Scientist: The target is an AraC-type arabinose-binding/dimerisation domain-containing protein from Bacillales: METKETPNVLDEKVKNSAAVLQMANAKVMNIQLRKGESIPEHHADAEVVIVVRKGRVQFTSEGETLEATPENVLHLAPMEKHQLLAAEDSDLLVFQIKA

The starting antibody Fv, numbered sequentially along each chain, is: VH: QVQLQQSGADLVRPGASVKLSCTASGFPITMDEIHWVKQRPEQGLEWIGRINPGTGDTKYAPKFQDKATLTADTSSNTAYLQLSSLTSEDTAVYYCGRGHYISSWGQGTTLTVSS VL: DIVMTQSQKLMSTSVGDRVSITCKASQIVKDNVAWYQQKPGQSPKPLIYLASTRNTGVPDRFTGSGSGTDFTLTINNVQSDDLADYFCLQYYSYPYTFGAGTKLELK

Folding the sequences together gives this model.
Amino acid sequence: METKETPNVLDEKVKNSAAVLQMANAKVMNIQLRKGESIPEHHADAEVVIVVRKGRVQFTSEGETLEATPENVLHLAPMEKHQLLAAEDSDLLVFQIKA
Amino acid sequence: QVQLQQSGADLVRPGASVKLSCTASGFPITMDEIHWVKQRPEQGLEWIGRINPGTGDTKYAPKFQDKATLTADTSSNTAYLQLSSLTSEDTAVYYCGRGHYISSWGQGTTLTVSS
Amino acid sequence: DIVMTQSQKLMSTSVGDRVSITCKASQIVKDNVAWYQQKPGQSPKPLIYLASTRNTGVPDRFTGSGSGTDFTLTINNVQSDDLADYFCLQYYSYPYTFGAGTKLELK
Repeated sequence: METKETPNVLDEKVKNSAAVLQMANAKVMNIQLRKGESIPEHHADAEVVIVVRKGRVQFTSEGETLEATPENVLHLAPMEKHQLLAAEDSDLLVFQIKA
Repeated sequence: QVQLQQSGADLVRPGASVKLSCTASGFPITMDEIHWVKQRPEQGLEWIGRINPGTGDTKYAPKFQDKATLTADTSSNTAYLQLSSLTSEDTAVYYCGRGHYISSWGQGTTLTVSS
Repeated sequence: DIVMTQSQKLMSTSVGDRVSITCKASQIVKDNVAWYQQKPGQSPKPLIYLASTRNTGVPDRFTGSGSGTDFTLTINNVQSDDLADYFCLQYYSYPYTFGAGTKLELK
């Protein structure tokens, strides 16, 4: 078993994206955003699961918008385009899982 | 500290082309959306389009589809707006901006197309 | 294209007043509305996004409200520094569209 560090860098950067773990069929990313920062529309060739550790982020996919918070989990289907906008300083784990 | 530094004012003749630049500091443009906006006193603010430099994807307002070309050079952290077949209608201030709702703006570039 | 209508082109006010600037979308844009302040010779300054969320550094006297199609920027206790043009933006769908603007000036 192992741990991977995901230190908060928002004192120095307005936003950051880093790979955390790579497994045979899954990848874990850490995304950190200052309030008002966004990640452009993109997609992944994988199931995407979003877990918010801190903050509040609006996800927009195909005209539909949902708010990701520490109290929910967001799922995106393969090739589903999505865009992120932080309503607060936020920290997310992004799980990309292939079948 | 996020900053967008645009190229200086330009004076061009009708029928020519021009390429306006927008250099980012404090963030990599590969993690952002770069938007371009036209402003004329009587016409207000008009969204031209945006580029996602990380993927190369572009979107244009229909009005600008045949007028504007958006490109980016990620190695210089610079986005570009090329305007073709210039007319007096293209005389304006052009802004670049970043973020999904355009959260930061460059200082603007004044383009004058002389008749 | 979604049309953003600011019905008030010019508003006259006094320091200390409360002013409400409206913006109406021709279609539902949910809360994907931003507000900008622009002074002569300057680029737009972001005030509000997500219809009601203040950008960092924006004073509490600026308040955004509304959802769907009807949006309001309210300025409480107007200061002389608030005299500017104010624009709404919908960023719900392409193409992005701005309102024509509302100029705030002293009586």

Colleague: Every structure and outcome here is a model's prediction, with no binding measurements behind it.

Scientist: The first variant combines H:N52D, H:R98D and H:G99S, with H: and L: marking the antibody's chains and target residues unprefixed. H:N52 grazes P40 and E41, H:R98 forms a salt bridge with E37 near K15, and H:G99 brushes S38. What happens?

Colleague: By the model, it is far less likely to bind than the start, and has no reliable pose. An acid facing E37 could turn attraction into repulsion, though the three replacements can't be separated.

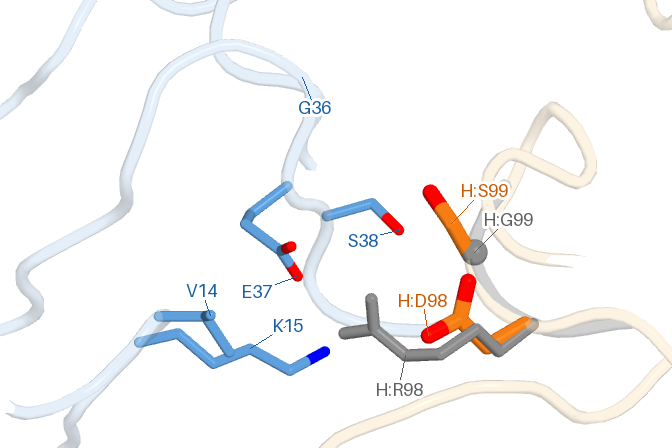
H:R98D and H:G99S are overlaid on the earlier pose near K15, E37 and S38, with old side chains gray, new ones orange and target residues blue. Only one of the repeated predictions is pictured each time, with dashes for its possible hydrogen bonds; the text follows the consensus of the predictions, so the two can differ.

Scientist: What about H:Y101I, L:Y49W and L:R54P? Both tyrosines rest against G36 and L85, L:Y49 hydrogen-bonds to the backbone of G36 and A86, and the L:R54 backbone bonds to K35.

Colleague: Predicted binding is much less likely, with no dependable placement. Both tyrosine hydroxyls go, and proline lacks a backbone NH, so several anchors may suffer together.

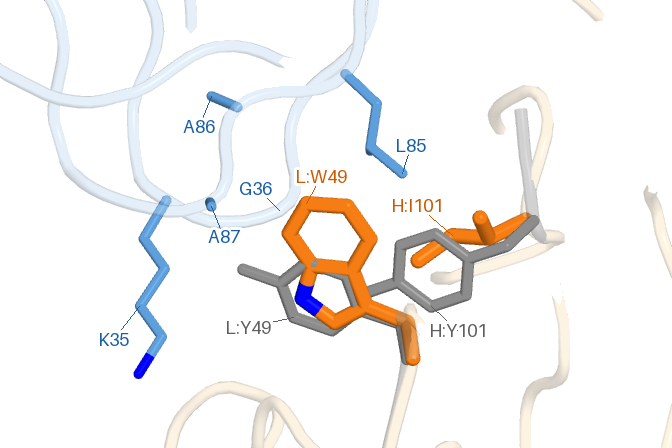
L:Y49W and H:Y101I are overlaid on the earlier pose beside G36, L85 and A86.

Scientist: Next is L:T53E, in CDR-L2, where threonine only skims K35 and A87.

Colleague: That variant is more likely to bind, by the model, and becomes the running best. The glutamate forms a salt bridge with R56, and L:Y49 gains a bond to the A87 backbone, although H:D32 stops packing against K15. A longer, negative side chain probably suits this basic patch.

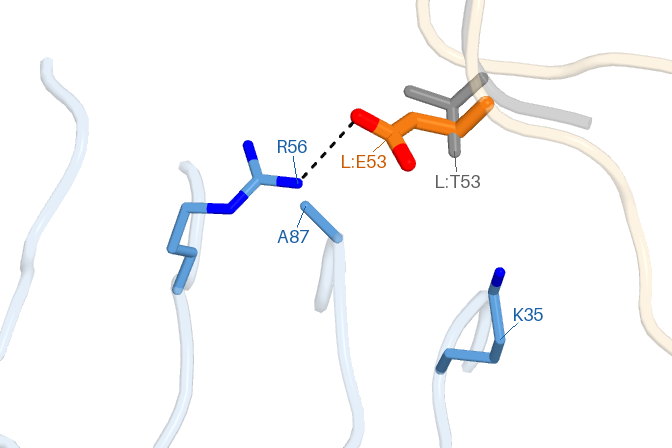
L:T53E is shown with K35, R56 and A87.

Scientist: On that background, take H:T30A, H:H100Q and L:D31N. H:T30 has no lasting contact, H:H100 bonds to Q83 and through its backbone to S38, and L:D31 grazes Q58.

Colleague: The model makes binding more likely, so all three carry forward into the running best. H:A30 remains unengaged. H:Q100 keeps the S38 bond, lies against Q83 and L85, and trades the Q83 bond for one to the L84 backbone. L:N31 and L:N32 both bond to Q58, L:K30 bonds to the G63 backbone, and H:D32 packs against K15 again. Amides can donate and accept hydrogen bonds, which may suit these exposed strands, but no single replacement can take the credit.

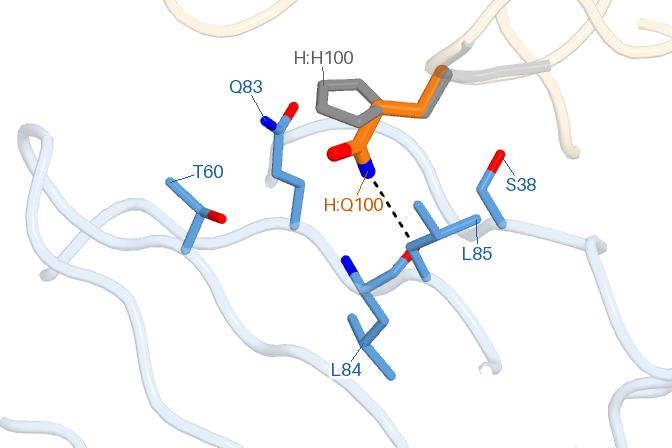
H:H100Q is shown with S38, Q83, L84 and L85.

Scientist: And L:E53N? In the running best, that glutamate pairs with both K35 and R56 and lies against A87.

Colleague: The variant is far less likely to bind, by the model, and finds no convincing pose. Asparagine is shorter and neutral, so it presumably can't replace those salt bridges.

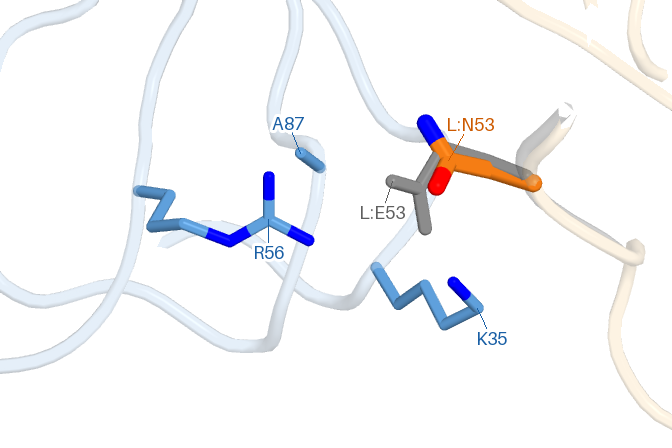
L:E53N is overlaid on the earlier pose near K35, R56 and A87.

Scientist: How does H:N52Q fare? This CDR-H2 asparagine makes only glancing contact with P40 and E41.

Colleague: The predicted chance of binding drops sharply, and the pose is uncertain. Such faint contacts don't explain that.

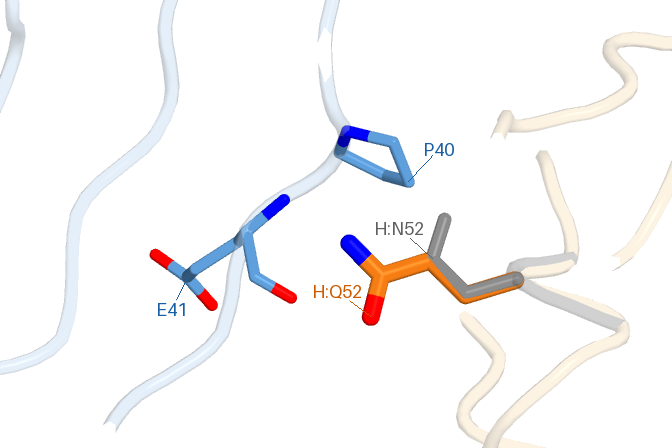
H:N52Q is overlaid on the earlier pose beside P40 and E41.

Scientist: Suppose H:N52Q comes with H:S103N and L:Y91F. H:S103 brushes G36, and L:Y91 sits against L85.

Colleague: It is much less likely to bind than the running best, by the model. H:Q52 rests on P40, H:N103 skims G36 and E37, and L:F91 still meets L85. However, L:Y49 loses L85 and L:E53 loses its K35 salt bridge, so the cost may lie in disturbed contacts elsewhere.

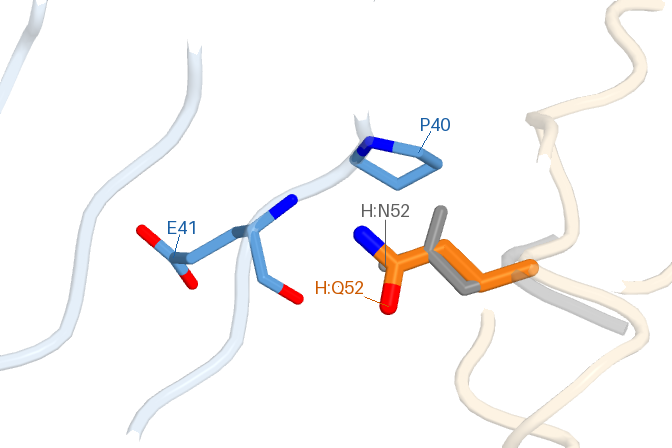
H:N52Q is shown with P40 and E41.

Scientist: What about H:S103N alone, at that light CDR-H3 contact with G36?

Colleague: Binding is again predicted to be far less likely, without a trustworthy pose. The larger side chain might disturb the loop, but the contacts leave the cause open.

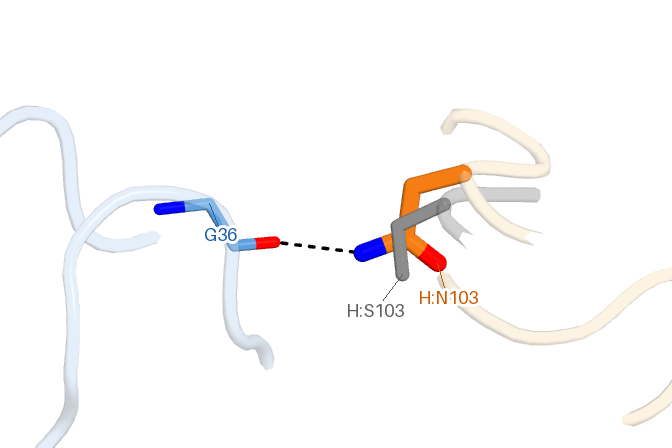
H:S103N is shown beside G36.

Scientist: Now L:Y49W by itself. This framework tyrosine lies against K35, G36, L85 and A87, bonding to the backbone of G36, A86 and A87.

Colleague: By the model, it is less likely to bind. Tryptophan keeps the packing but loses the backbone bonds. H:M31 gains contact with S17 and H:N52 with P40, while the H:D32 packing on K15, the H:Q100 packing on Q83 and the L:N31 bond to Q58 go. Tyrosine's hydroxyl seems to matter as well as its ring.

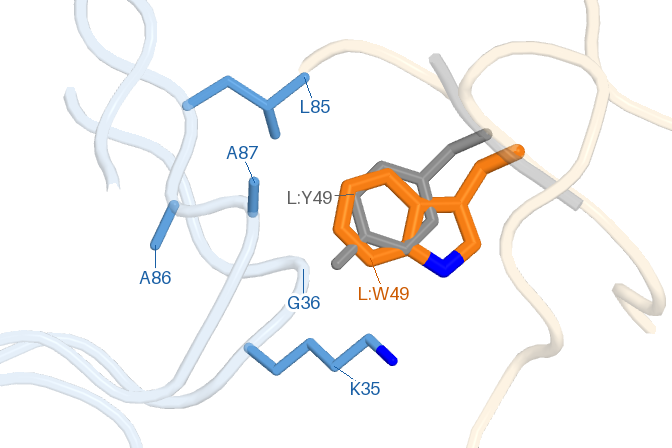
L:Y49W is shown with K35, G36, L85, A86 and A87.

Scientist: Consider L:N31H, L:Y49N and L:L50F. L:N31 bonds to Q58, L:Y49 holds the patch around G36 and A86, and L:L50 packs against Q58, L85 and A87.

Colleague: The model rates this far less likely to bind and can't place it reliably. Losing the tyrosine ring while enlarging its neighbor could spoil the fit, though each replacement's share is unknown.

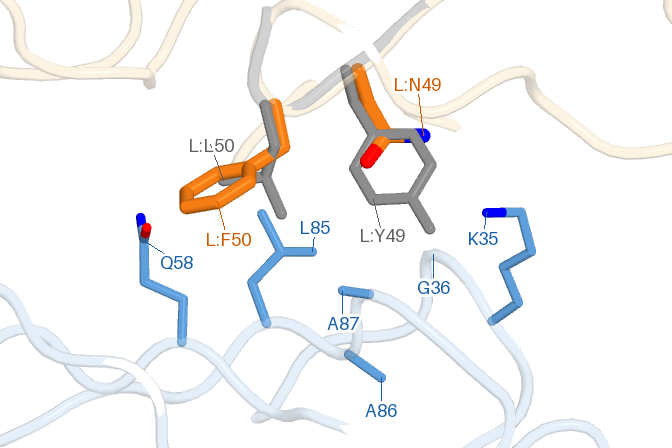
L:Y49N and L:L50F are overlaid on the earlier pose near G36, Q58, L85 and A87.

Scientist: And L:Y49I with L:T56S and L:Y92N? Besides that same tyrosine patch, L:T56 grazes K35 and L:Y92 grazes G63.

Colleague: Predicted binding becomes much less likely. L:I49 merely brushes G36, L:S56 still skims K35, L:N92 has no lasting contact, and L:L50 loses Q58. Isoleucine probably offers neither the flat surface nor the hydrogen bonding this patch favors, although it isn't tested alone.

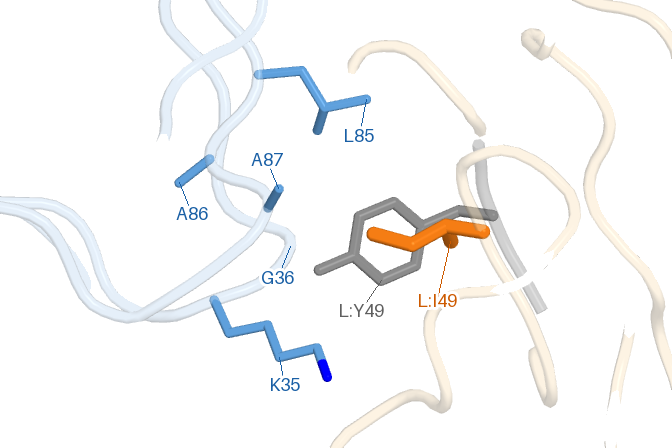
L:Y49I is shown with K35, G36, L85, A86 and A87.

Scientist: What does L:E53V do, replacing the acid that pairs with K35 and R56?

Colleague: It leaves the antibody far less likely to bind, by the model, with no credible pose. As with asparagine, lost charge and reach are the likely reason.

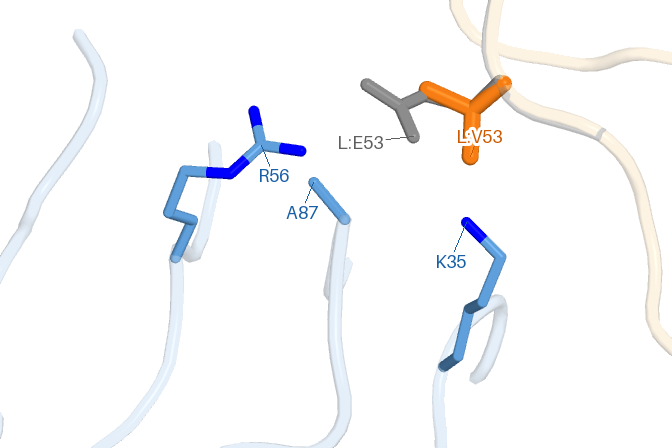
L:E53V is overlaid on the earlier pose near K35, R56 and A87.

Scientist: Try L:E53V together with H:M31E and L:Y91F. H:M31 packs against K15 and N16, its backbone bonding to K15, and L:Y91 touches L85.

Colleague: This is less likely to bind than the running best, by the model. H:E31 keeps only the backbone bond, L:V53 just skims K35 and A87, and L:F91 retains L85. L:Y49 and L:L50 lose contacts with A87, and H:D32 its packing on K15. Missing salt bridges and packing plausibly contribute, but the contacts don't explain why the drop is smaller than with L:E53V alone.

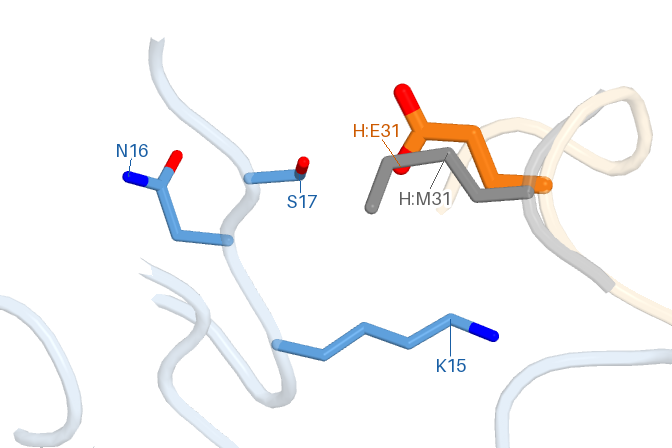
H:M31E is shown with K15, N16 and S17.

Scientist: How about H:M31F, H:Q100F and L:Y91F? The original residues meet K15 and N16, S38 and Q83 through L85, and L85, respectively.

Colleague: The prediction is that binding is less likely. H:F31 keeps its backbone bond but not the packing. H:F100 loses the L84 bond while holding its other contacts, and L:F91 stays on L85. H:D32 also loses its packing on K15, and L:K30 its G63 bond. Phenylalanine can't hydrogen-bond through its side chain, which may be part of the cost.

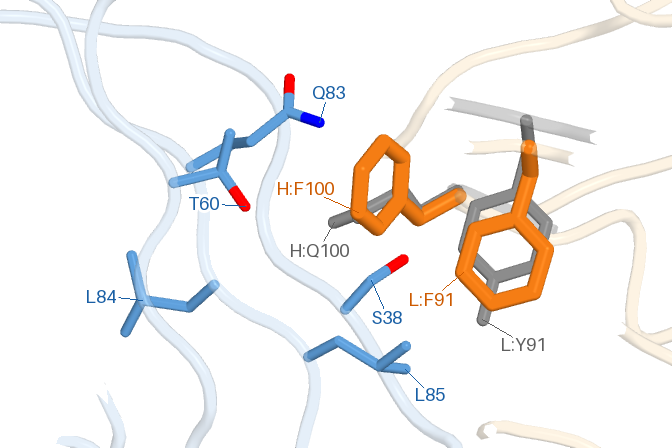
H:Q100F and L:Y91F are shown with S38, Q83, L84 and L85.

Scientist: And L:Y49E, where tyrosine spans K35, G36 and L85 through A87?

Colleague: By the model, binding is far less likely, and no pose is dependable. Even with K35 nearby, an acid apparently can't substitute for the ring and hydroxyl.

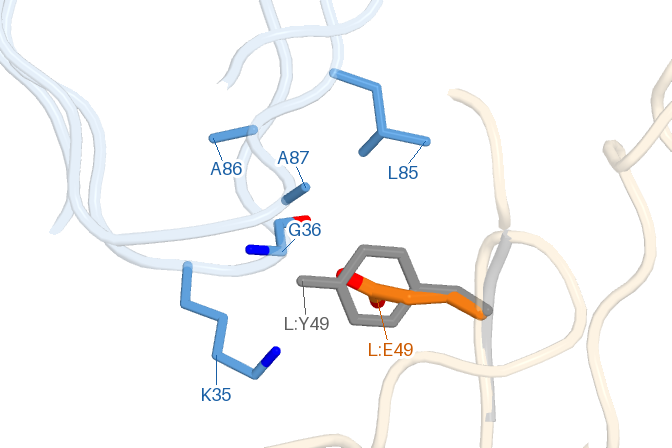
L:Y49E is overlaid on the earlier pose near K35, G36, L85 and A87.

Scientist: Then take H:N52Q, L:N32T and L:E53V. The original residues graze P40 and E41, bond to Q58, and pair with K35 and R56, respectively.

Colleague: The variant is predicted to be much less likely to bind, with its placement unresolved. H:N52Q and L:E53V each cause a large drop alone, so this says little about L:N32T.

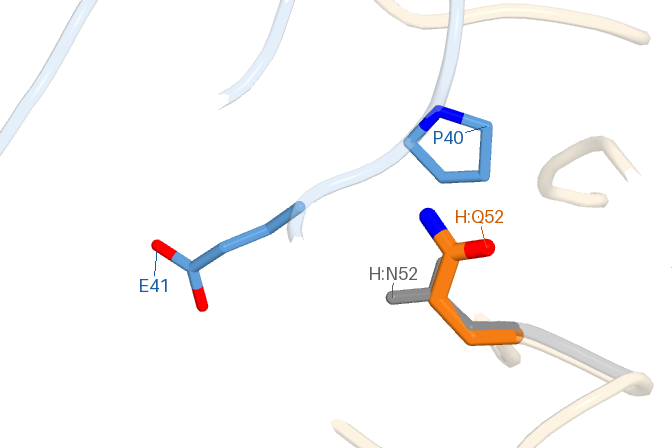
H:N52Q is overlaid on the earlier pose beside P40 and E41.

Scientist: Which design comes out best overall?

Colleague: The one carrying L:T53E, H:T30A, H:H100Q and L:D31N. By the model, it is far more likely to bind than the start, with moderate confidence in the interface: VH: QVQLQQSGADLVRPGASVKLSCTASGFPIAMDEIHWVKQRPEQGLEWIGRINPGTGDTKYAPKFQDKATLTADTSSNTAYLQLSSLTSEDTAVYYCGRGQYISSWGQGTTLTVSS VL: DIVMTQSQKLMSTSVGDRVSITCKASQIVKNNVAWYQQKPGQSPKPLIYLASERNTGVPDRFTGSGSGTDFTLTINNVQSDDLADYFCLQYYSYPYTFGAGTKLELK

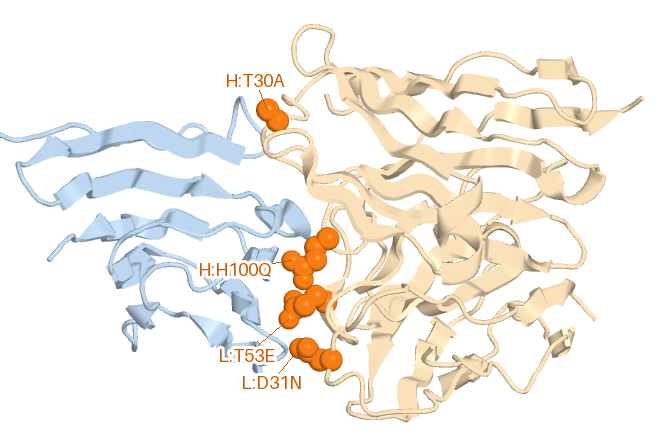
The final complex shows the target in pale blue, the binder in pale orange and the side chains changed from the start as orange spheres.

Scientist: So what does this target want from a binder?

Colleague: The predictions most clearly favor glutamate at L:53, facing K35 and R56, and tyrosine at L:49, combining packing with bonds to the target's backbone. They also favor amides at H:100 for L84 and at L:31 and L:32 for Q58, though that evidence comes from combined replacements. The best design surrounds L85 with H:Y101, L:L50 and L:Y91, rests H:M31 against K15 and N16, and pairs H:D32 with K15 and H:R98 with E37. The predictions argue against neutralizing L:E53, replacing L:Y49, or enlarging H:N52 or H:S103, even though those last two hardly touch the target.